Redesigning a nanobody against a bacterial coiled coil protein

The target is a bacterial coiled coil domain-containing protein, or possibly one domain of it: MSKRDAYIDKVKAKIDEWNAQISELQAKAKDAEADMKIKYEKQIEDLKEQRSEAEKKIDEAKSASEDAWSSMREGMESAFENISNSFKKALDRFRK

The starting binder is a nanobody, numbered sequentially along its chain: QVQLVESGGGSVQAGGSLRLSCAASGNLFFIAGMGWFRQAPGKEREGVAALKLSRGTTYYADSVKGRFTVSLDNAKNTVYLQMNSLKPEDTALYYCAASYNVLFDALSDLEEYAYWGQGTQVTVSA

This is the structural model for those sequences.
């Protein structure tokens, strides 16, 4: 197994963590007032879309040249950080 | 990591047209959205037009709807803002911005944009 494959497996494990966070937001949306429910559902759809795009780009990374791979890996780390911050913001908004 | 360079600003008379360009470079792999914002002297920066890269969905402020068009050239990594039927109230410094996130409100949530250009001035005379 290449070092690239091992890194991709780590990123996939992080995506599984996003799945759990999305499920938590979905559970909160079930209990929310009507106005907040619409907000939650919009945010959940946006986060699911961003997760789906990250998964597609991981698949592209599997066949990338070594030079392209180095750049893609840095981009993946940055994207994960930004998505995690968006999840945190979404949870904070639900508490207000 | 990402650099954005705006161009195409200038002075025109009311009713005229301009096309702004935003050339993007650097690590663009996970950029999910791009937008155009503007700031007139003494006013807050406001969203003008934005686009979500995955599906090409576009968003426009009501004040520019029907007059401005945002578009993307993937081959050149360049986003355009075509501005037609310009009015004096369109006078502002125009900024390009890019985000890693799928935006909650592409025109209002400025904090979701991680990268900003230096701006290009648009001046519309009566």
């Amino acid at each position: 197994m290449s070092k690239r494959d091992a890194y991709i497996d780590k990123v996939k494990a992080k995506i599984d963590e996003w799945n759990a966070q999305i499920s938590e937001l979905q559970a909160k949306a079930k209990d929310a007032e009507a106005d907040m429910k619409i907000k939650y559902e919009k945010q959940i759809e946006d986060l699911k879309e961003q997760r789906s795009e990250a998964e597609k780009k991981i698949d592209e990374a599997k066949s990338a040249s070594e030079d392209a791979w180095s750049s893609m890996r840095e981009g993946m780390e940055s994207a994960f950080e930004n998505i995690s911050n968006s999840f945190k913001k979404a949870l904070d908004r639900f508490r207000k | 990591q990402v650099q954005l360079v705006e161009s195409g600003g200038g002075s025109v008379q009311a009713g005229g047209s301009l096309r702004l360009s935003c050339a993007a470079s650097g690590n663009l792999f996970f950029i999910a959205g791009m937008g155009w914002f503007r700031q007139a002297p003494g006013k807050e920066r406001e969203g003008v037009a934005a686009l979500k890269l995955s599906r090409g969905t576009t968003y426009y402020a009501d004040s520019v709807k029907g007059r401005f068009t945002v578009s993307l050239d993937n081959a050149k990594n360049t986003v355009y803002l075509q501005m037609n039927s310009l009015k004096p109230e369109d006078t502002a410094l125009y900024y390009c911005a890019a985000s890693y996130n799928v935006l909650f409100d592409a025109l209002s949530d400025l904090e979701e944009y991680a990268y900003w250009g230096q701006g290009t001035q648009v001046t519309v005379s009566a």

None of these binders has been made or tested, so every structure and binding effect here is a prediction.

The first design carries p.Leu103Phe in CDR3, and next to the starting nanobody it is predicted to bind better. Both side chains only graze target Asp46. The new contacts come from the neighbors: binder Val102 now rests against target Glu49, and binder Phe104 against target Asp46 and Leu47. The ring may help by settling the loop around it. This design becomes the parent, the best so far and the base for further swaps.

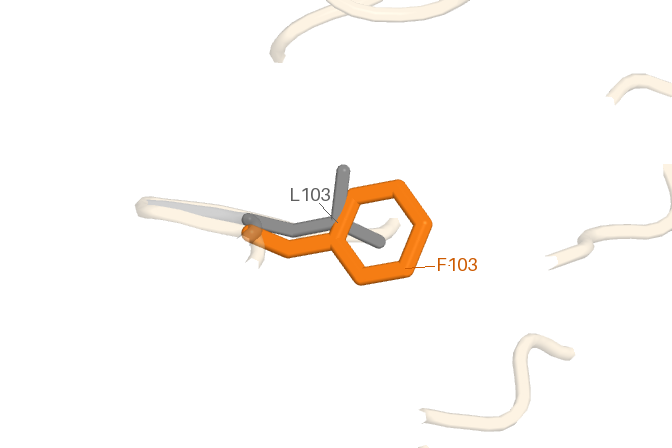
Close-up of p.Leu103Phe with the old side chain gray and the new one orange; target residues, blue in these close-ups, are too distant to be drawn here. These views use one predicted model apiece and draw its polar contacts as dashes; some don't hold up in repeat predictions, and the text doesn't count them.

For p.Ala114Gln in CDR3, the predicted call is reduced binding. Alanine hardly reaches target Asn82, while glutamine lies against it and forms a hydrogen bond. But the whole binder shifts. Its Phe29 loses a backbone hydrogen bond to target Lys57, and its Lys52 trades a salt bridge with target Glu49 for one with Asp46. The rearrangement seems to cost more than the new bond brings, and the parent stays.

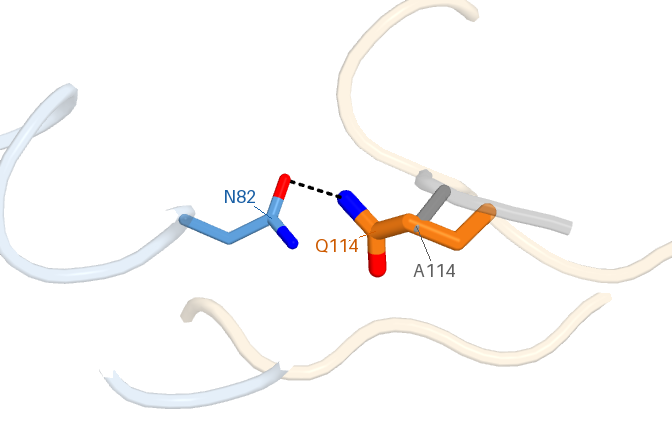
p.Ala114Gln beside target Asn82.

After p.Asn101Ile, p.Val102Leu and p.Glu112Arg, all in CDR3, the binder is expected to gain affinity. Ile101 gives up asparagine's hydrogen bonds to target Gln50 and Ser86 and nestles against target Asn82, Ile83 and Ser86. Leu102 keeps valine's contacts with target Glu49 and Gln50, reaches Glu53 as well, and hydrogen bonds to Gln50 through its backbone. Arg112 loses glutamate's bond to target Ser86, and binder Phe104 loses several contacts. Better nonpolar coverage of the helices plausibly outweighs the losses, though no single swap can take the credit. All three carry forward.

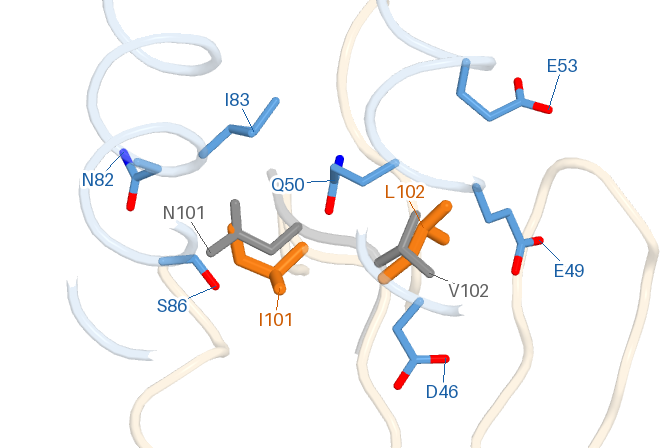
p.Asn101Ile and p.Val102Leu among target residues including Glu49, Gln50, Glu53, Asn82, Ile83 and Ser86.

With p.Asn27Phe in CDR1 and p.Ile101Leu, p.Leu102Arg and p.Phe104Ala in CDR3, predicted binding suffers badly. The variant cannot be placed reliably on the target, so only the old contacts are known. Asn27 merely brushes the target around Glu74, and Phe104 touches target Lys42 and Asp46. Reshaping the newly fitted side chains at 101 and 102 could be the trouble, but the four swaps cannot be separated. None is kept.

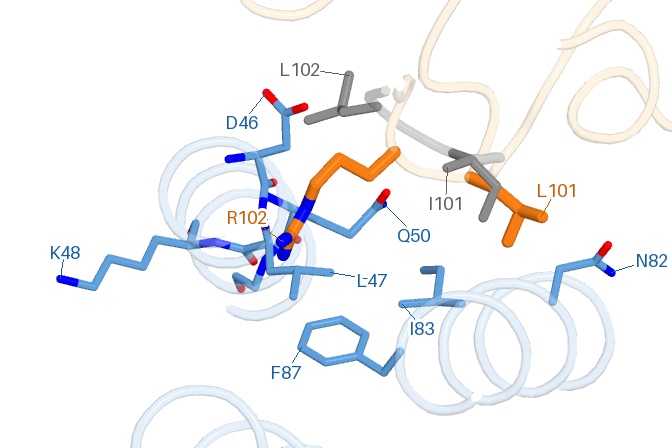
p.Leu102Arg and p.Ile101Leu laid onto the parent's pose, near target Asp46, Gln50, Asn82 and Ile83.

In the variant with p.Ile101Lys, p.Phe103Leu and p.Phe104Tyr, the modelled interaction is greatly weakened, with no dependable binding position. Lysine brings a charge to a spot that faces nonpolar target Ile83, leucine undoes the helpful first swap, and tyrosine adds a hydroxyl to the ring beside target Lys42. The first two are reasonable suspects. The parent stands.

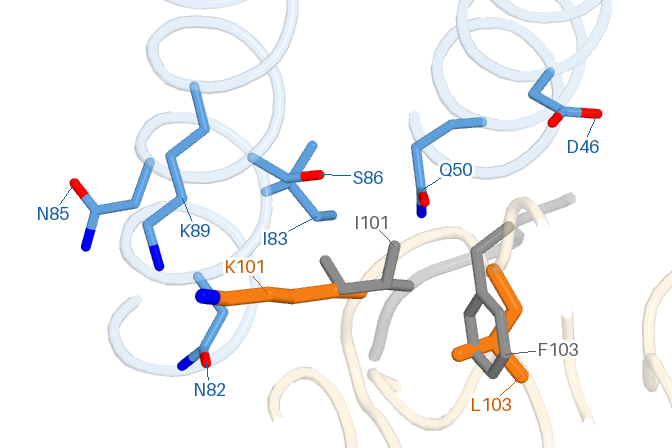
p.Ile101Lys and p.Phe103Leu laid onto the parent's pose, near target Asp46, Asn82, Ile83 and Ser86.

Next to the parent, the design with p.Asn27Gly in CDR1, p.Lys52Arg in CDR2 and p.Ala114Gln in CDR3 is predicted to bind better. Gly27 keeps only a faint touch on target Glu74, Arg52 preserves lysine's salt bridge with target Glu49, and Gln114 leans on target Asn82. Elsewhere, binder Phe104 gains contact with target Asp46, while binder Phe30 leaves target Gly75. These modest changes do not pinpoint the benefit, but they show that Gln114, unfavorable alone in an earlier parent, can belong to an improved design. This is the new parent.

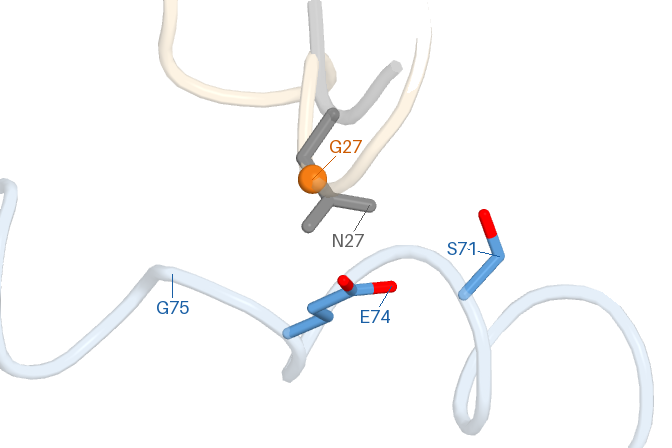
p.Asn27Gly beside target Ser71, Glu74 and Gly75.

For p.Arg52Lys, p.Ile101Asn and p.Gln114Ala together, the predicted call is sharply reduced binding, and no credible complex emerges. Each swap restores a starting residue. Lys52 and Ala114 both served alongside Ile101 before, which casts suspicion on losing isoleucine's fit against target Asn82, Ile83 and Ser86. Yet Asn101 worked in the earliest designs, so any penalty probably depends on the residues now around it. The parent is unchanged.

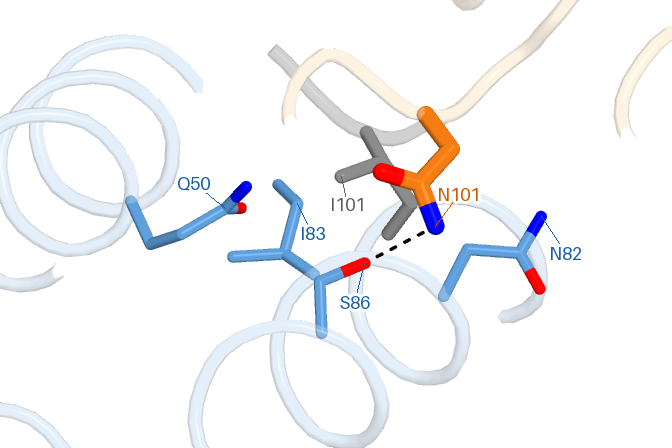
p.Ile101Asn with target Gln50, Asn82, Ile83 and Ser86.

After p.Phe29Pro in CDR1 and p.Leu102Met and p.Phe104Leu in CDR3, the binder is expected to lose much of its affinity, and its placement becomes uncertain. In the parent, Phe29 lies across target Lys57, Glu60 and Met72 and makes a backbone hydrogen bond to Lys57. Proline removes the aromatic ring and constrains that backbone, so it looks more disruptive than the two milder nonpolar exchanges near target Gln50 and Lys42. All three are dropped.

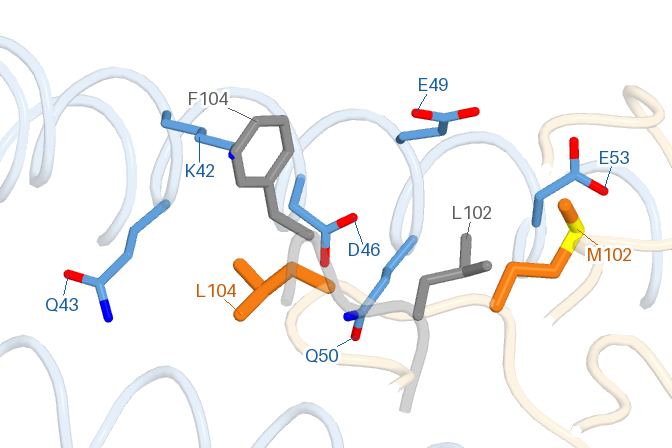
p.Phe104Leu and p.Leu102Met near target Lys42, Asp46, Glu49, Gln50 and Glu53.

As for p.Gly27Trp, p.Arg55Ile and p.Phe104Lys, one in each CDR, predicted binding suffers heavily, with no trustworthy pose to inspect. Tryptophan adds great bulk beside the target's Glu74 loop. Isoleucine cannot make the salt bridge that binder Arg55 forms with target Glu49, and lysine puts a positive charge where the phenylalanine touched target Lys42. Any of these could contribute, and the parent remains.

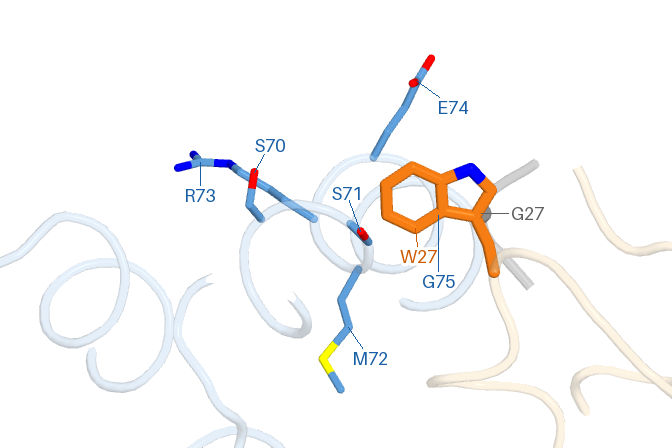
p.Gly27Trp beside target Ser70 through Gly75.

In the design with p.Ala32Phe in CDR1 and p.Phe104Ala, p.Leu107Asn and p.Arg112Asp in CDR3, the modelled interaction is strengthened. Ala32 has no lasting contact, whereas Phe32 reaches target Glu53, Lys57 and Ile83. Arg112 sits near the like charge of target Arg93, whereas Asp112 forms a salt bridge with target Lys89. Ala104 gives up the ring's contacts, and position 107 stays clear of the target with either residue.

Binder Ser54 also gains a hydrogen bond to target Glu49, although binder Tyr100 loses its backbone bond to target Gln50 and binder Arg52 comes close to positive target Lys42. The added ring and better charge match are the likeliest sources of the gain, but neither is tried alone. All four swaps enter the parent.

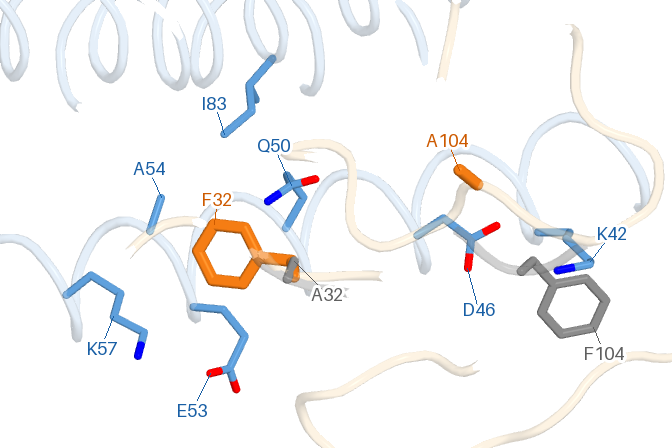
p.Ala32Phe and p.Phe104Ala with target residues including Lys42, Asp46, Glu53, Lys57 and Ile83.

Next to the parent, the p.Arg55Tyr variant is predicted to bind worse. This CDR2 swap trades a salt bridge with target Glu49 for a hydrogen bond and ring contact with target Glu53. Binder Ser54 also loses its bond to Glu49, and binder Arg52 its salt bridge with target Asp46, though it escapes target Lys42. This acidic stretch of helix appears to prefer a positive partner, and Arg55 stays.

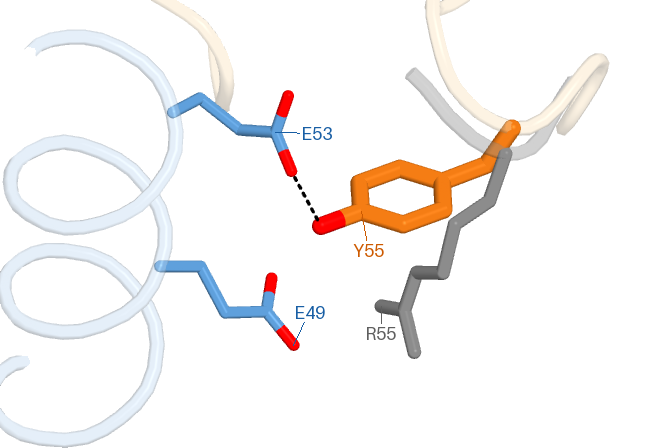
p.Arg55Tyr with target Glu49 and Glu53.

For p.Asp112Glu in CDR3, the predicted call is greatly reduced binding. The charge is the same, but the longer side chain pairs with target Arg93 instead of Lys89. Binder Asp109 loses its own salt bridge with Lys89, and binder Gln114 its hydrogen bond to target Asn82. Glu112 did reach Lys89 in the starting nanobody, so the shorter aspartate probably suits the loop as it now sits. It is retained.

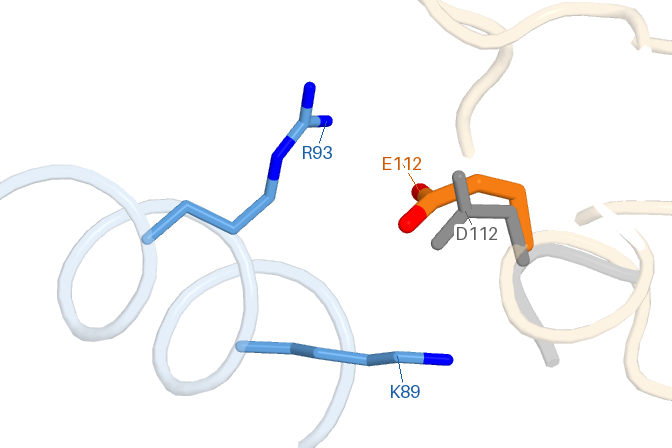
p.Asp112Glu with target Lys89 and Arg93, the old binder laid onto the new pose.

After p.Glu111Tyr, also in CDR3, the binder is expected to show a large loss of affinity. Neither residue keeps steady contact with the target, so direct contacts do not explain it. Binder Asp109 again loses target Lys89, and binder Phe103 moves from target Gln50 to Ser86. Glu111 may help by shaping the loop or by supplying negative charge, and it stays in the parent.

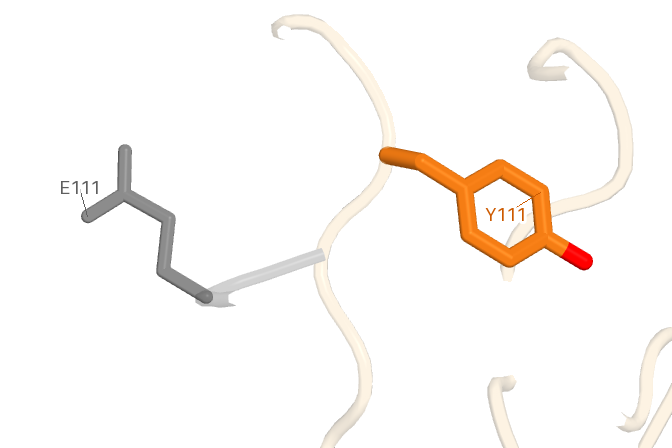
p.Glu111Tyr, the old binder laid onto the new pose, with no target residue near enough to draw.

With p.Gly26Val in CDR1 and p.Ile101Phe and p.Leu102Phe in CDR3, predicted binding suffers severely, and the binder finds no convincing position. Gly26 only skims target Glu74. Ile101 rests on target Ser86 and Leu102 lies along target Glu49, Gln50 and Glu53, so two adjacent rings may be more than this space can hold. The swaps are discarded.

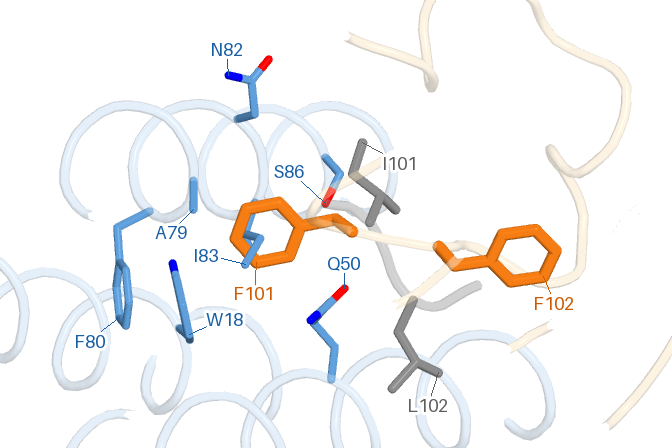
p.Leu102Phe and p.Ile101Phe laid onto the parent's pose, near target Trp18, Gln50, Phe80, Ile83 and Ser86.

In the variant with p.Phe29Leu, p.Arg52Ile and p.Tyr100His, spanning all three CDRs, the modelled interaction is much weaker and its geometry unresolved. Leucine offers less surface to target Lys57 and Met72. Isoleucine forfeits arginine's salt bridges with target Asp46 and Glu49, and histidine shrinks the ring that covers target Ser78, Ala79 and Asn82. The blame may well be shared, and the parent is kept.

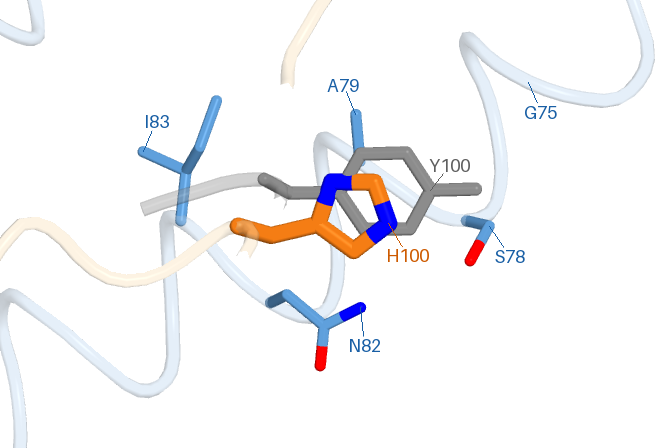
p.Tyr100His with target Gly75, Ser78, Ala79, Asn82 and Ile83.

Next to the parent, the design with p.Gly27Ile and p.Phe30Tyr in CDR1 and p.Arg52Lys and p.Ser54Asp in CDR2 is predicted to bind far worse, without a reliable pose. Binder Phe30 sits against target Lys57, Met76, Ala79 and Phe80, a largely nonpolar patch where a hydroxyl may be unwelcome. Aspartate replaces serine's hydrogen bond to target Glu49 with a likely repulsion. The bulkier residue at 27 and the lysine at 52 could matter too. Nothing carries forward.

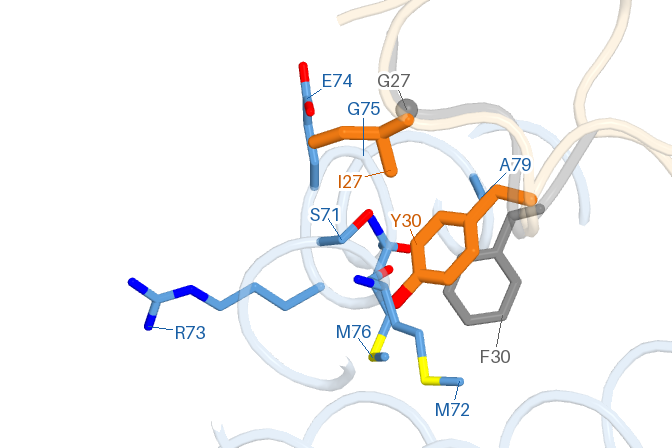
p.Phe30Tyr and p.Gly27Ile laid onto the parent's pose, near target Met72, Glu74, Met76 and Ala79.

For p.Gly26Arg, p.Tyr100Phe, p.Ile101Val and p.Leu102Asn, the predicted call is much reduced binding. In CDR1, Arg26 turns a glancing contact with target Glu74 into a salt bridge. In CDR3, Phe100 loses target Ser78, Val101 touches target Ile83 instead of Ser86, and Asn102 keeps the backbone bond to target Gln50 but loses Glu53. A salt bridge at the edge apparently cannot offset this thinner central coverage, and the parent holds.

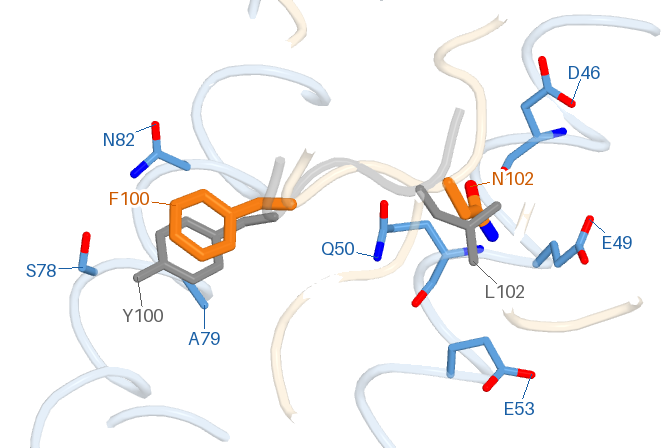
p.Tyr100Phe and p.Leu102Asn among target residues including Glu49, Gln50, Glu53, Ser78, Ala79 and Asn82.

After p.Ser54Ile in CDR2 and p.Tyr100Lys and p.Asp112Gly in CDR3, the binder is expected to lose a great deal of affinity, and no believable complex forms. The swaps remove the hydroxyl that bonds to target Glu49, the ring over target Ala79 and an acid that pairs with target Lys89. Their separate costs are unknown, and none is adopted.

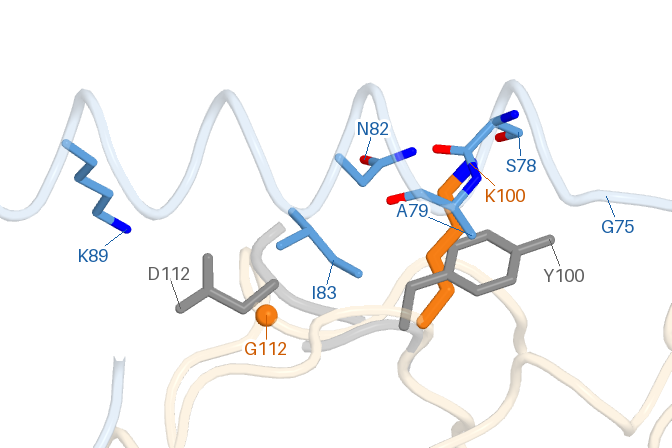
p.Tyr100Lys and p.Asp112Gly laid onto the parent's pose, near target Ser78, Ala79, Asn82 and Lys89.

The best design overall is the one that introduced p.Ala32Phe, p.Phe104Ala, p.Leu107Asn and p.Arg112Asp. It is predicted to bind far better than the starting nanobody, with a well-defined modelled interface.

Its sequence is: QVQLVESGGGSVQAGGSLRLSCAASGGLFFIFGMGWFRQAPGKEREGVAALRLSRGTTYYADSVKGRFTVSLDNAKNTVYLQMNSLKPEDTALYYCAASYILFADANSDLEDYQYWGQGTQVTVSA

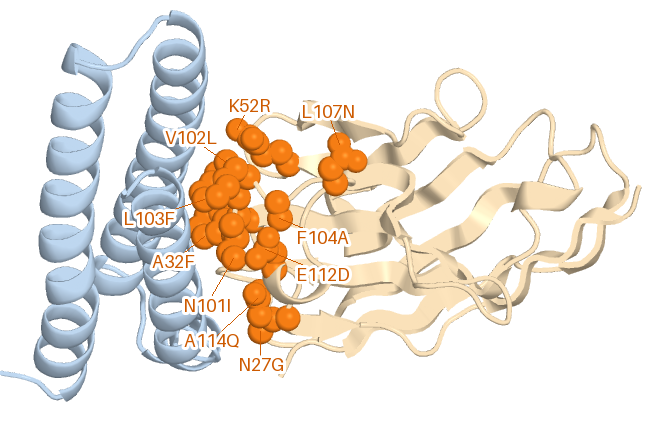
The whole final complex, with the target pale blue, the binder pale orange and side chains that differ from the start as orange spheres.

Against this target, the predictions favor a nonpolar center flanked by matched charges. In CDR1, phenylalanines at 29, 30 and 32 cover target Lys57, Met72, Met76, Phe80 and Ile83. In CDR3, Tyr100 lies over target Ala79 and Asn82, medium-sized nonpolar Ile101 and Leu102 meet target Ser86 and Gln50, and Phe103 comes to rest on target Asp46, Leu47 and Gln50.

On one flank, the target's acidic Asp46 and Glu49 favor arginines at binder positions 52 and 55, with a small hydrogen-bonding serine at 54. On the other, target Lys89 favors aspartates at 109 and 112, supported by Glu111, while Gln114 bonds to target Asn82. Binder position 104 can do without its ring.

Single swaps argue against replacing Arg55 or Glu111 with tyrosine and against lengthening Asp112. Combined swaps suggest, less firmly, avoiding bulk at 26 and 27, charges or rings at 101 and 102, and changes to the aromatics at 29, 30 and 100. A new hydrogen bond or salt bridge is a poor guide on its own, since the predictions tend to favor designs that add contacts while keeping the existing anchors in place.